The target was a sugar-binding protein from Gammaproteobacteria.

Target sequence: MTNPPTATRPITPENCRYYMTYTGIQLPLKLVNELEPGAISNRNTYFLAEYDDAGRVTLCQKVVYGEIELEHRYHYHDNGNLKRAEILNAENETHVMQYTEQGRMIAI

Starting nanobody, numbered sequentially rather than by an antibody scheme: QVQLQESGGGLVQAGGSLRLSCAVSGITSGFLAMYWYRQAPGKQRELVAIIYGDGSTEYADSAKGRFTISRDNTKNTVYLQMDNLKPEDTAVYYCNALLPASSYWGQGTQVTVSS

Predicted starting complex, target first:
Amino acid sequence: MTNPPTATRPITPENCRYYMTYTGIQLPLKLVNELEPGAISNRNTYFLAEYDDAGRVTLCQKVVYGEIELEHRYHYHDNGNLKRAEILNAENETHVMQYTEQGRMIAI
Amino acid sequence: QVQLQESGGGLVQAGGSLRLSCAVSGITSGFLAMYWYRQAPGKQRELVAIIYGDGSTEYADSAKGRFTISRDNTKNTVYLQMDNLKPEDTAVYYCNALLPASSYWGQGTQVTVSS
């Protein structure tokens, strides 16, 4: 049994967007069914995403009952391909996925 | 719903071998990674091995050369082959599945290595 983390609501930059869910198993997550910010107050579960100036997602959080249950942080190669995904769960366990510039998985 | 069930634990003499299994149900799309962890009495839970969705693997130093993680997609099962077991390998072994938005744990299986 784990307590949900005591999450501080992230400081939301102007490029933050909200979504109902995701589809598939790719990284970065393919978030779908975008929500207006005002609509999230009526939902128990939603996804939050922050974007860099190039429009690439750099942070994705799953929020359940106001608590962050999962967080992905994304880093990119200079060519725009995913380089690293850091996945944190509610128990502060970190999972790291790394990729070559060509998109192949790297054993850590 | 996703469920993980470990099996294959038990009592074995030092130098012996065991093969742990983690049967996964409720997953329809695959996983980003599957992990084996272990926790001995009075110790923190520690990583043993990882298998990623593309089949690549990684091992903790304590497991390298003795343990092999593998999977059988036709049975939706992940294995940990443990060879040359030592008393310090005695622990409850847990499997863990990482999906894009969730992770899931099994309940554990006891491995006891006697001298």

All structures and binding changes described here were predicted by a computational model, and none was measured.

The G30A mutant, in CDR1, scored level with the starting nanobody. Glycine had only grazed the target's Ile25, whereas the added methyl group rested against it. That extra contact apparently counted for little, and the parent sequence stayed unchanged.

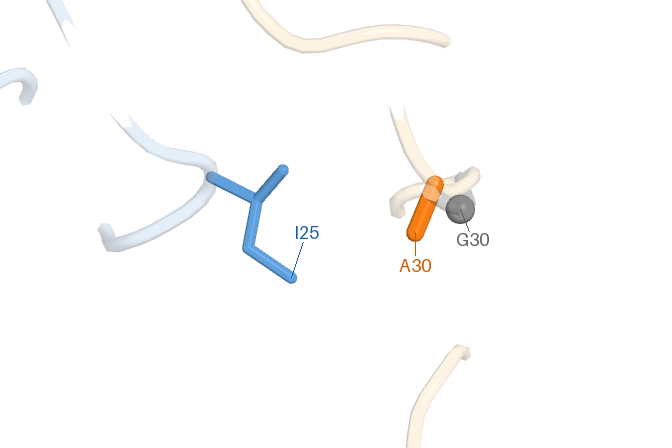
G30A beside the target's Ile25, with the old side chain in gray, the new one in orange and target residues in blue. Dashes in these pictures mark polar contacts in a single prediction; the text follows the consensus of the predictions, so the two can differ.

E58N, in CDR2, was predicted to strengthen binding and was carried forward. Like glutamate, asparagine lay against the target's Ile108 and hydrogen bonded to its backbone. The binder's Tyr52 now also bonded to that backbone and touched the target's Ala107, while the binder's Ala101 gained a backbone hydrogen bond to the target's Lys62. A shorter, neutral side chain may have let CDR2 settle closer.

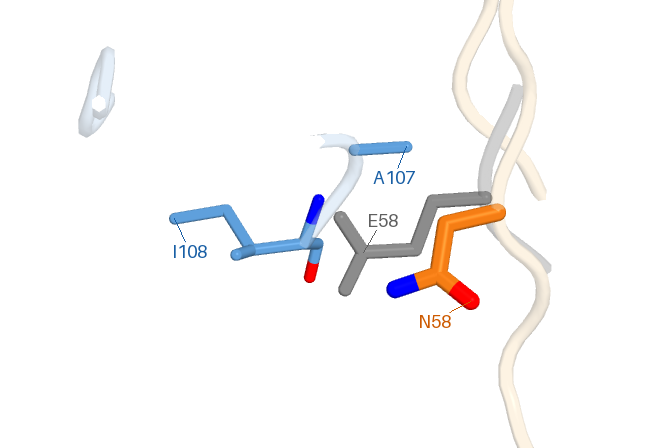
E58N with the target's Ala107 and Ile108.

Combining L32H and Y35D in CDR1 made predicted affinity fall sharply. His32 kept leucine's contact with the target's Leu27, also touched Met97 and bonded to the backbone of Ile25. Asp35, like tyrosine, touched and hydrogen bonded to the target's His95, but CDR2 lost contacts with the target's Met105, Ala107 and Ile108. Putting polar groups in place of greasy surface may have been costly, though neither substitution could be blamed alone.

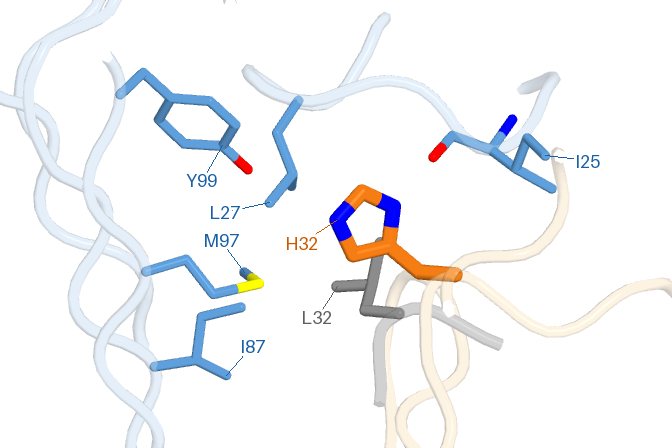
L32H among the target's Ile25, Leu27, Ile87, Met97 and Tyr99.

In CDR3, P100I scored below the parent sequence. Proline had sat against the target's Tyr22 and Ile25, with a backbone hydrogen bond to His72. Isoleucine kept all this and also reached the target's Gln26, Leu27 and Leu29. The contacts did not explain the drop, but proline's ring may have been holding the loop in shape.

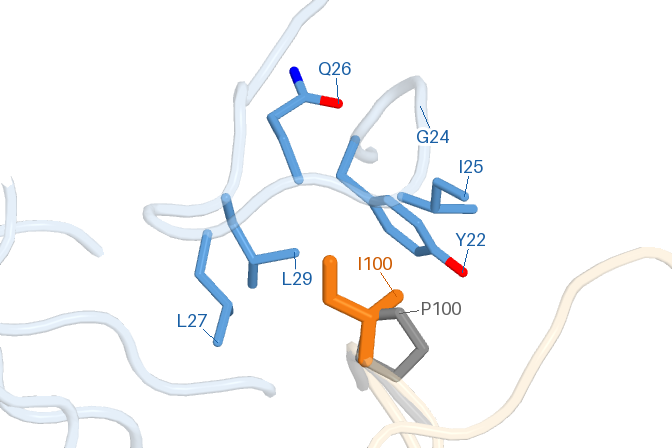
P100I near the target's Tyr22, Ile25, Gln26, Leu27 and Leu29.

The predicted effect of P100G was strongly negative, and the model could not place this mutant reliably on the target. Glycine offered neither a side chain for the target's Tyr22 and Ile25 nor any backbone restraint, and both losses plausibly mattered.

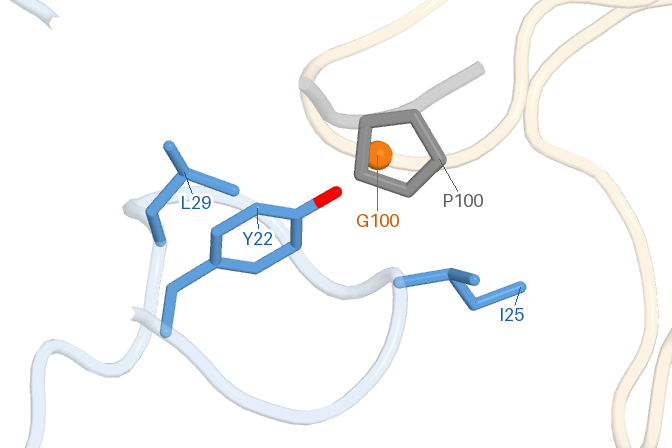
P100G with the target's Tyr22, Ile25 and Leu29.

P100M scored far below the parent sequence. Methionine preserved proline's contacts and extended to the target's Gln26 and Leu29, but the neighboring binder residue, Ala101, lost its backbone bond to the target's Lys62. A flexible hydrophobic chain seemed a poor replacement for a compact ring.

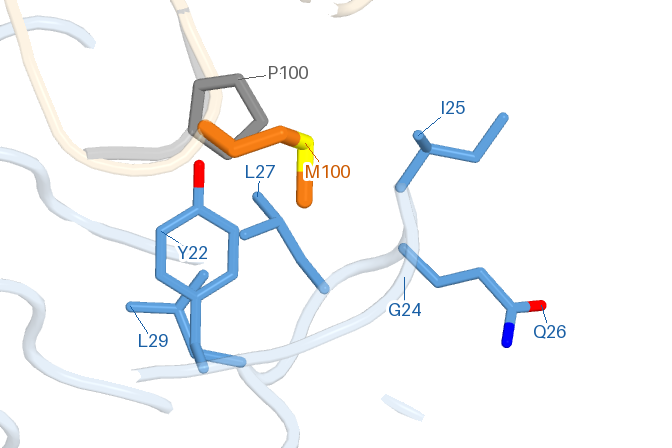
P100M alongside the target's Tyr22, Ile25, Gln26 and Leu29.

Back in CDR2, N58L was predicted to weaken binding. Leucine touched the target's Ala107 and Ile108, but could not make asparagine's hydrogen bond to the Ile108 backbone, and the binder's Tyr52 lost its own bond there too. This stretch of exposed backbone probably preferred a polar partner.

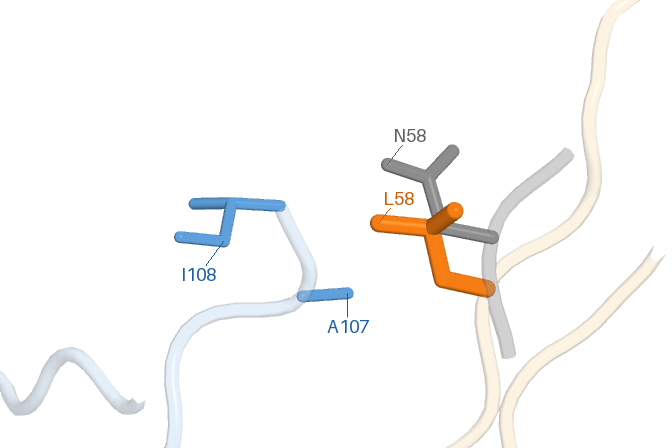
N58L next to the target's Ala107 and Ile108.

With Y35L in CDR1, predicted affinity fell steeply. Leucine still met the target's His95 but lacked tyrosine's hydrogen bond to it, and the binder's Tyr52 came away from the target's Ala107 and Ile108. Hydrophobicity alone apparently could not replace the broad aromatic side chain.

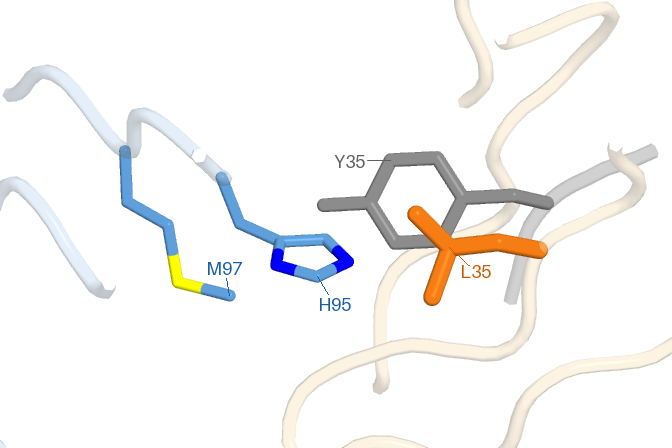
Y35L with the target's His95 and Met97.

Y35T was predicted to weaken binding greatly. Threonine made no consistent contact with the target, and the binder's Tyr52 again lost its backbone bond to the target's Ile108. Although threonine has a hydroxyl, it was presumably too short to reach the target's His95 as tyrosine had.

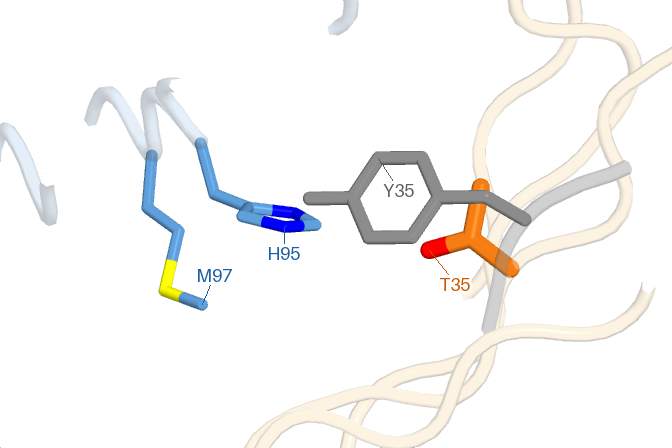
Y35T opposite the target's His95 and Met97.

The double mutant N58H and P100I scored below the parent sequence. His58 reproduced asparagine's contacts with the target's Ile108, including the hydrogen bond. Ile100 added the target's Leu27 and Leu29 to proline's partners, while the binder's Ala101 lost touch with the target's Phe47. Since P100I had been unfavorable alone, this said little about histidine.

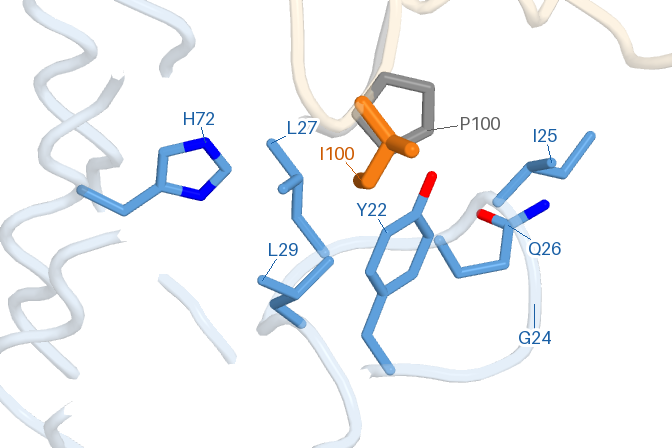
P100I in the double mutant, surrounded by the target's Tyr22, Ile25, Leu27, Leu29 and His72.

Predicted affinity rose with A101D in CDR3, and this mutant became the parent sequence. Alanine had touched the target's Tyr22 and Phe47 and made a backbone bond to Lys62. Aspartate retained these and added a salt bridge to Lys62 and a hydrogen bond to Tyr22, while the binder's Ser103 bonded to the target's Asn89. A carboxylate suited the neighboring amine and hydroxyl, which likely outweighed the loss of CDR2 contacts with the target's Met105, Ala107 and Ile108.

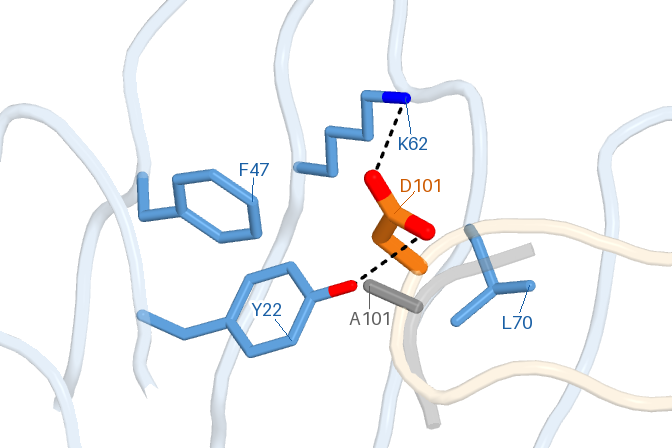
A101D among the target's Tyr22, Phe47, Lys62 and Leu70.

L98E, also in CDR3, had a large negative predicted effect and gave no dependable binding pose. Leucine had nestled against the target's Ile87 and His95. Burying a charge beside an isoleucine was probably too expensive.

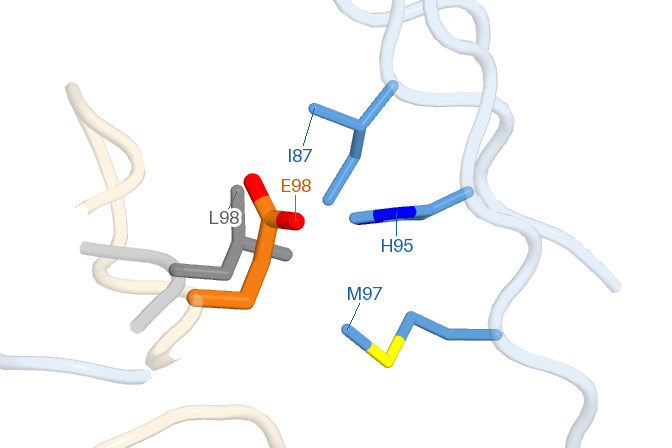
L98E with the target's Ile87, His95 and Met97.

In CDR1, G30F was predicted to weaken binding. Phenylalanine leaned on the target's Ile25, which glycine had hardly reached. That contact did not account for the result, although the ring may have been too bulky for the loop.

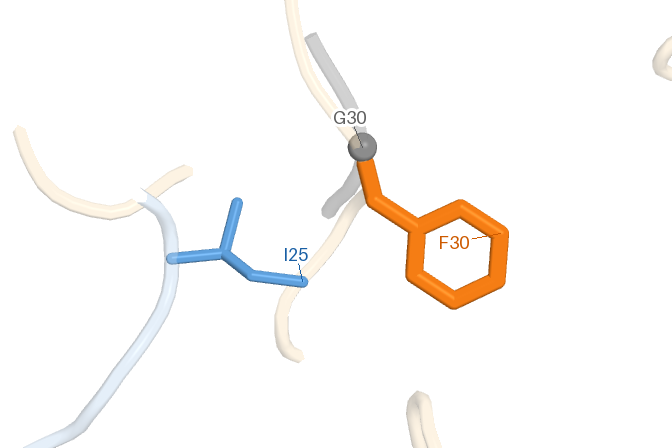
G30F beside the target's Ile25.

G30D left predicted affinity about the same and was not kept. Aspartate, like glycine, only brushed the target's Ile25. Elsewhere, the binder's Asn96 gained a hydrogen bond to the target's His95 as the binder's Tyr35 lost one, perhaps an even trade.

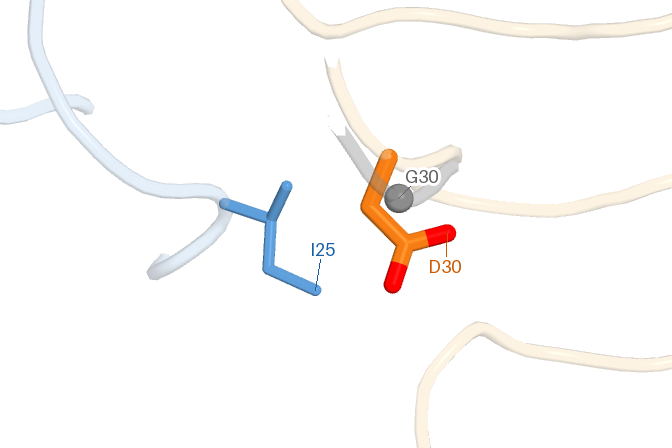
G30D near the target's Ile25.

Retried with Asp101 in place, P100M scored below the parent sequence. Methionine added the target's Gln26 and Leu27 to proline's partners, and CDR2 regained contacts with the target's Met105, Ala107 and Ile108. Once more, a wider footprint failed to make up for the proline, consistent with loop shape mattering more.

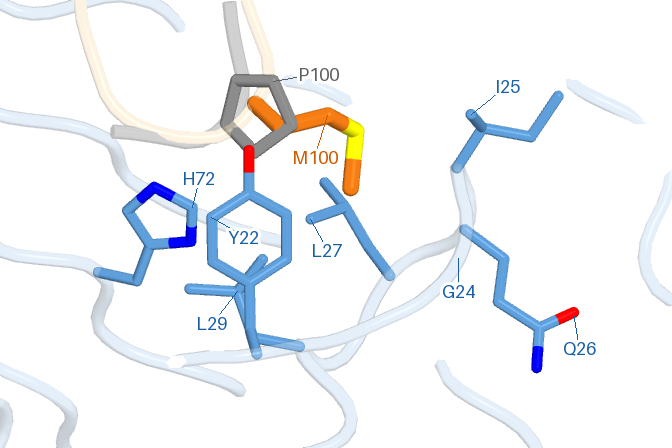
P100M in the Asp101 background, with the target's Tyr22, Ile25, Gln26, Leu27, Leu29 and His72.

For Y35V, the predicted effect was strongly negative. Valine had no lasting contact with the target, and the binder's framework residue Trp105 lost a hydrogen bond to the target's Glu93. Like threonine, valine seemed too short to span the gap to the target's His95.

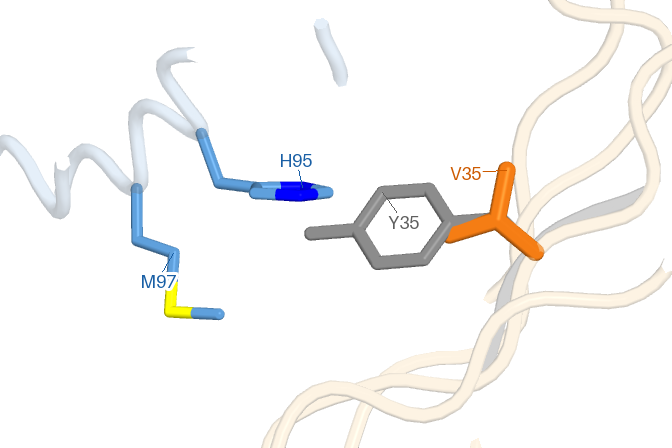
Y35V facing the target's His95 and Met97.

N58I together with D101L scored far below the parent sequence. Asn58 had by then been touching the target's Ala107 and Ile108, and isoleucine kept only Ala107. Leu101 lay against the target's Tyr22, Phe47 and Leu70, but gave up the salt bridge and backbone bond to Lys62 and the hydrogen bond to Tyr22. The binder's Leu98 also slipped off the target's Ile87. The lost polar interactions were a likely cause, though the substitutions were not separated.

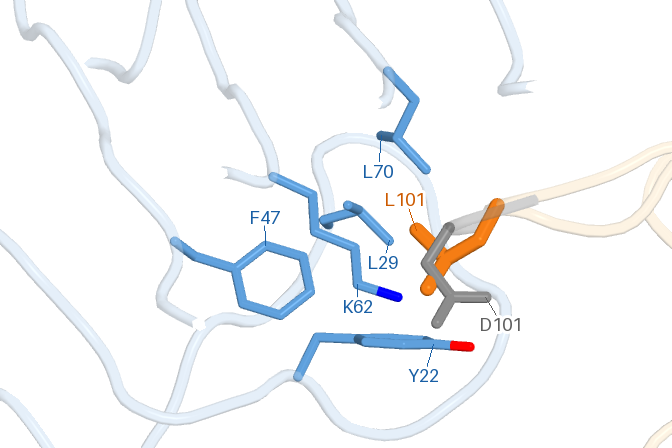
D101L among the target's Tyr22, Leu29, Phe47, Lys62 and Leu70.

Pairing G30D in CDR1 with D54L in CDR2 was predicted to strengthen binding, and both were kept. Asp54 had only skimmed the target's Met105, whereas leucine settled against the target's Ile25, as Asp30 now did too. G30D alone had made no difference on the same parent sequence, so the gain probably came from giving Ile25 a hydrophobic partner at position 54, possibly with help from Asp30.

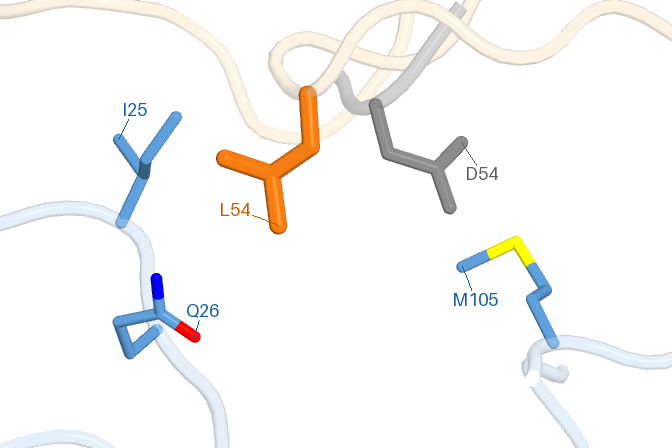
D54L with the target's Ile25, Gln26 and Met105.

That mutant was the best overall. Carrying G30D, D54L, E58N and A101D, it scored far above the starting nanobody and had a confidently predicted interface.

Final sequence: QVQLQESGGGLVQAGGSLRLSCAVSGITSDFLAMYWYRQAPGKQRELVAIIYGLGSTNYADSAKGRFTISRDNTKNTVYLQMDNLKPEDTAVYYCNALLPDSSYWGQGTQVTVSS

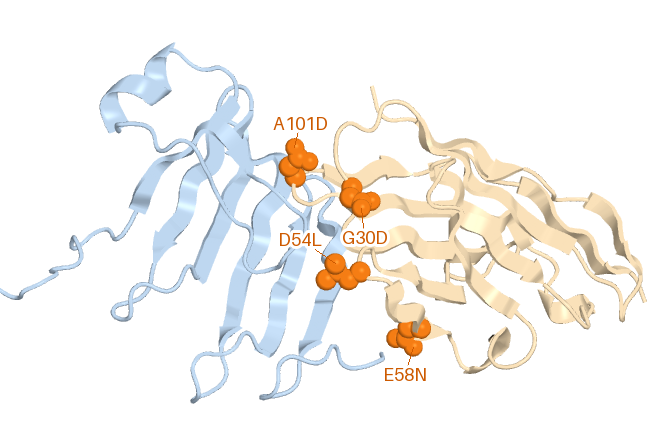
The final complex, with the target in pale blue, the binder in pale orange and side chains that differ from the start as orange spheres.

The predictions favored a binder anchored through CDR3: a hydrophobic Leu98 against the target's Ile87 and His95, a rigid Pro100 against the target's Tyr22, Ile25 and Leu29, and an acidic Asp101 paired with the target's Lys62 and Tyr22. The binder's Tyr35 was preferred over every smaller replacement, probably for its ring and reach, since the best design kept its contact with the target's His95 without the hydrogen bond. In CDR2, the model favored a small neutral polar residue at 58 beside the target's Ile108 and, in combination with Asp30, a leucine at 54 on the target's Ile25.

On the binder, the predictions argued against a charge at 98, replacing Pro100, shrinking Tyr35, a bulky ring at 30, and leucine at 58 or, less certainly, 101. Extra hydrophobic contacts did not pay when they came at the expense of the proline or a well-placed polar group.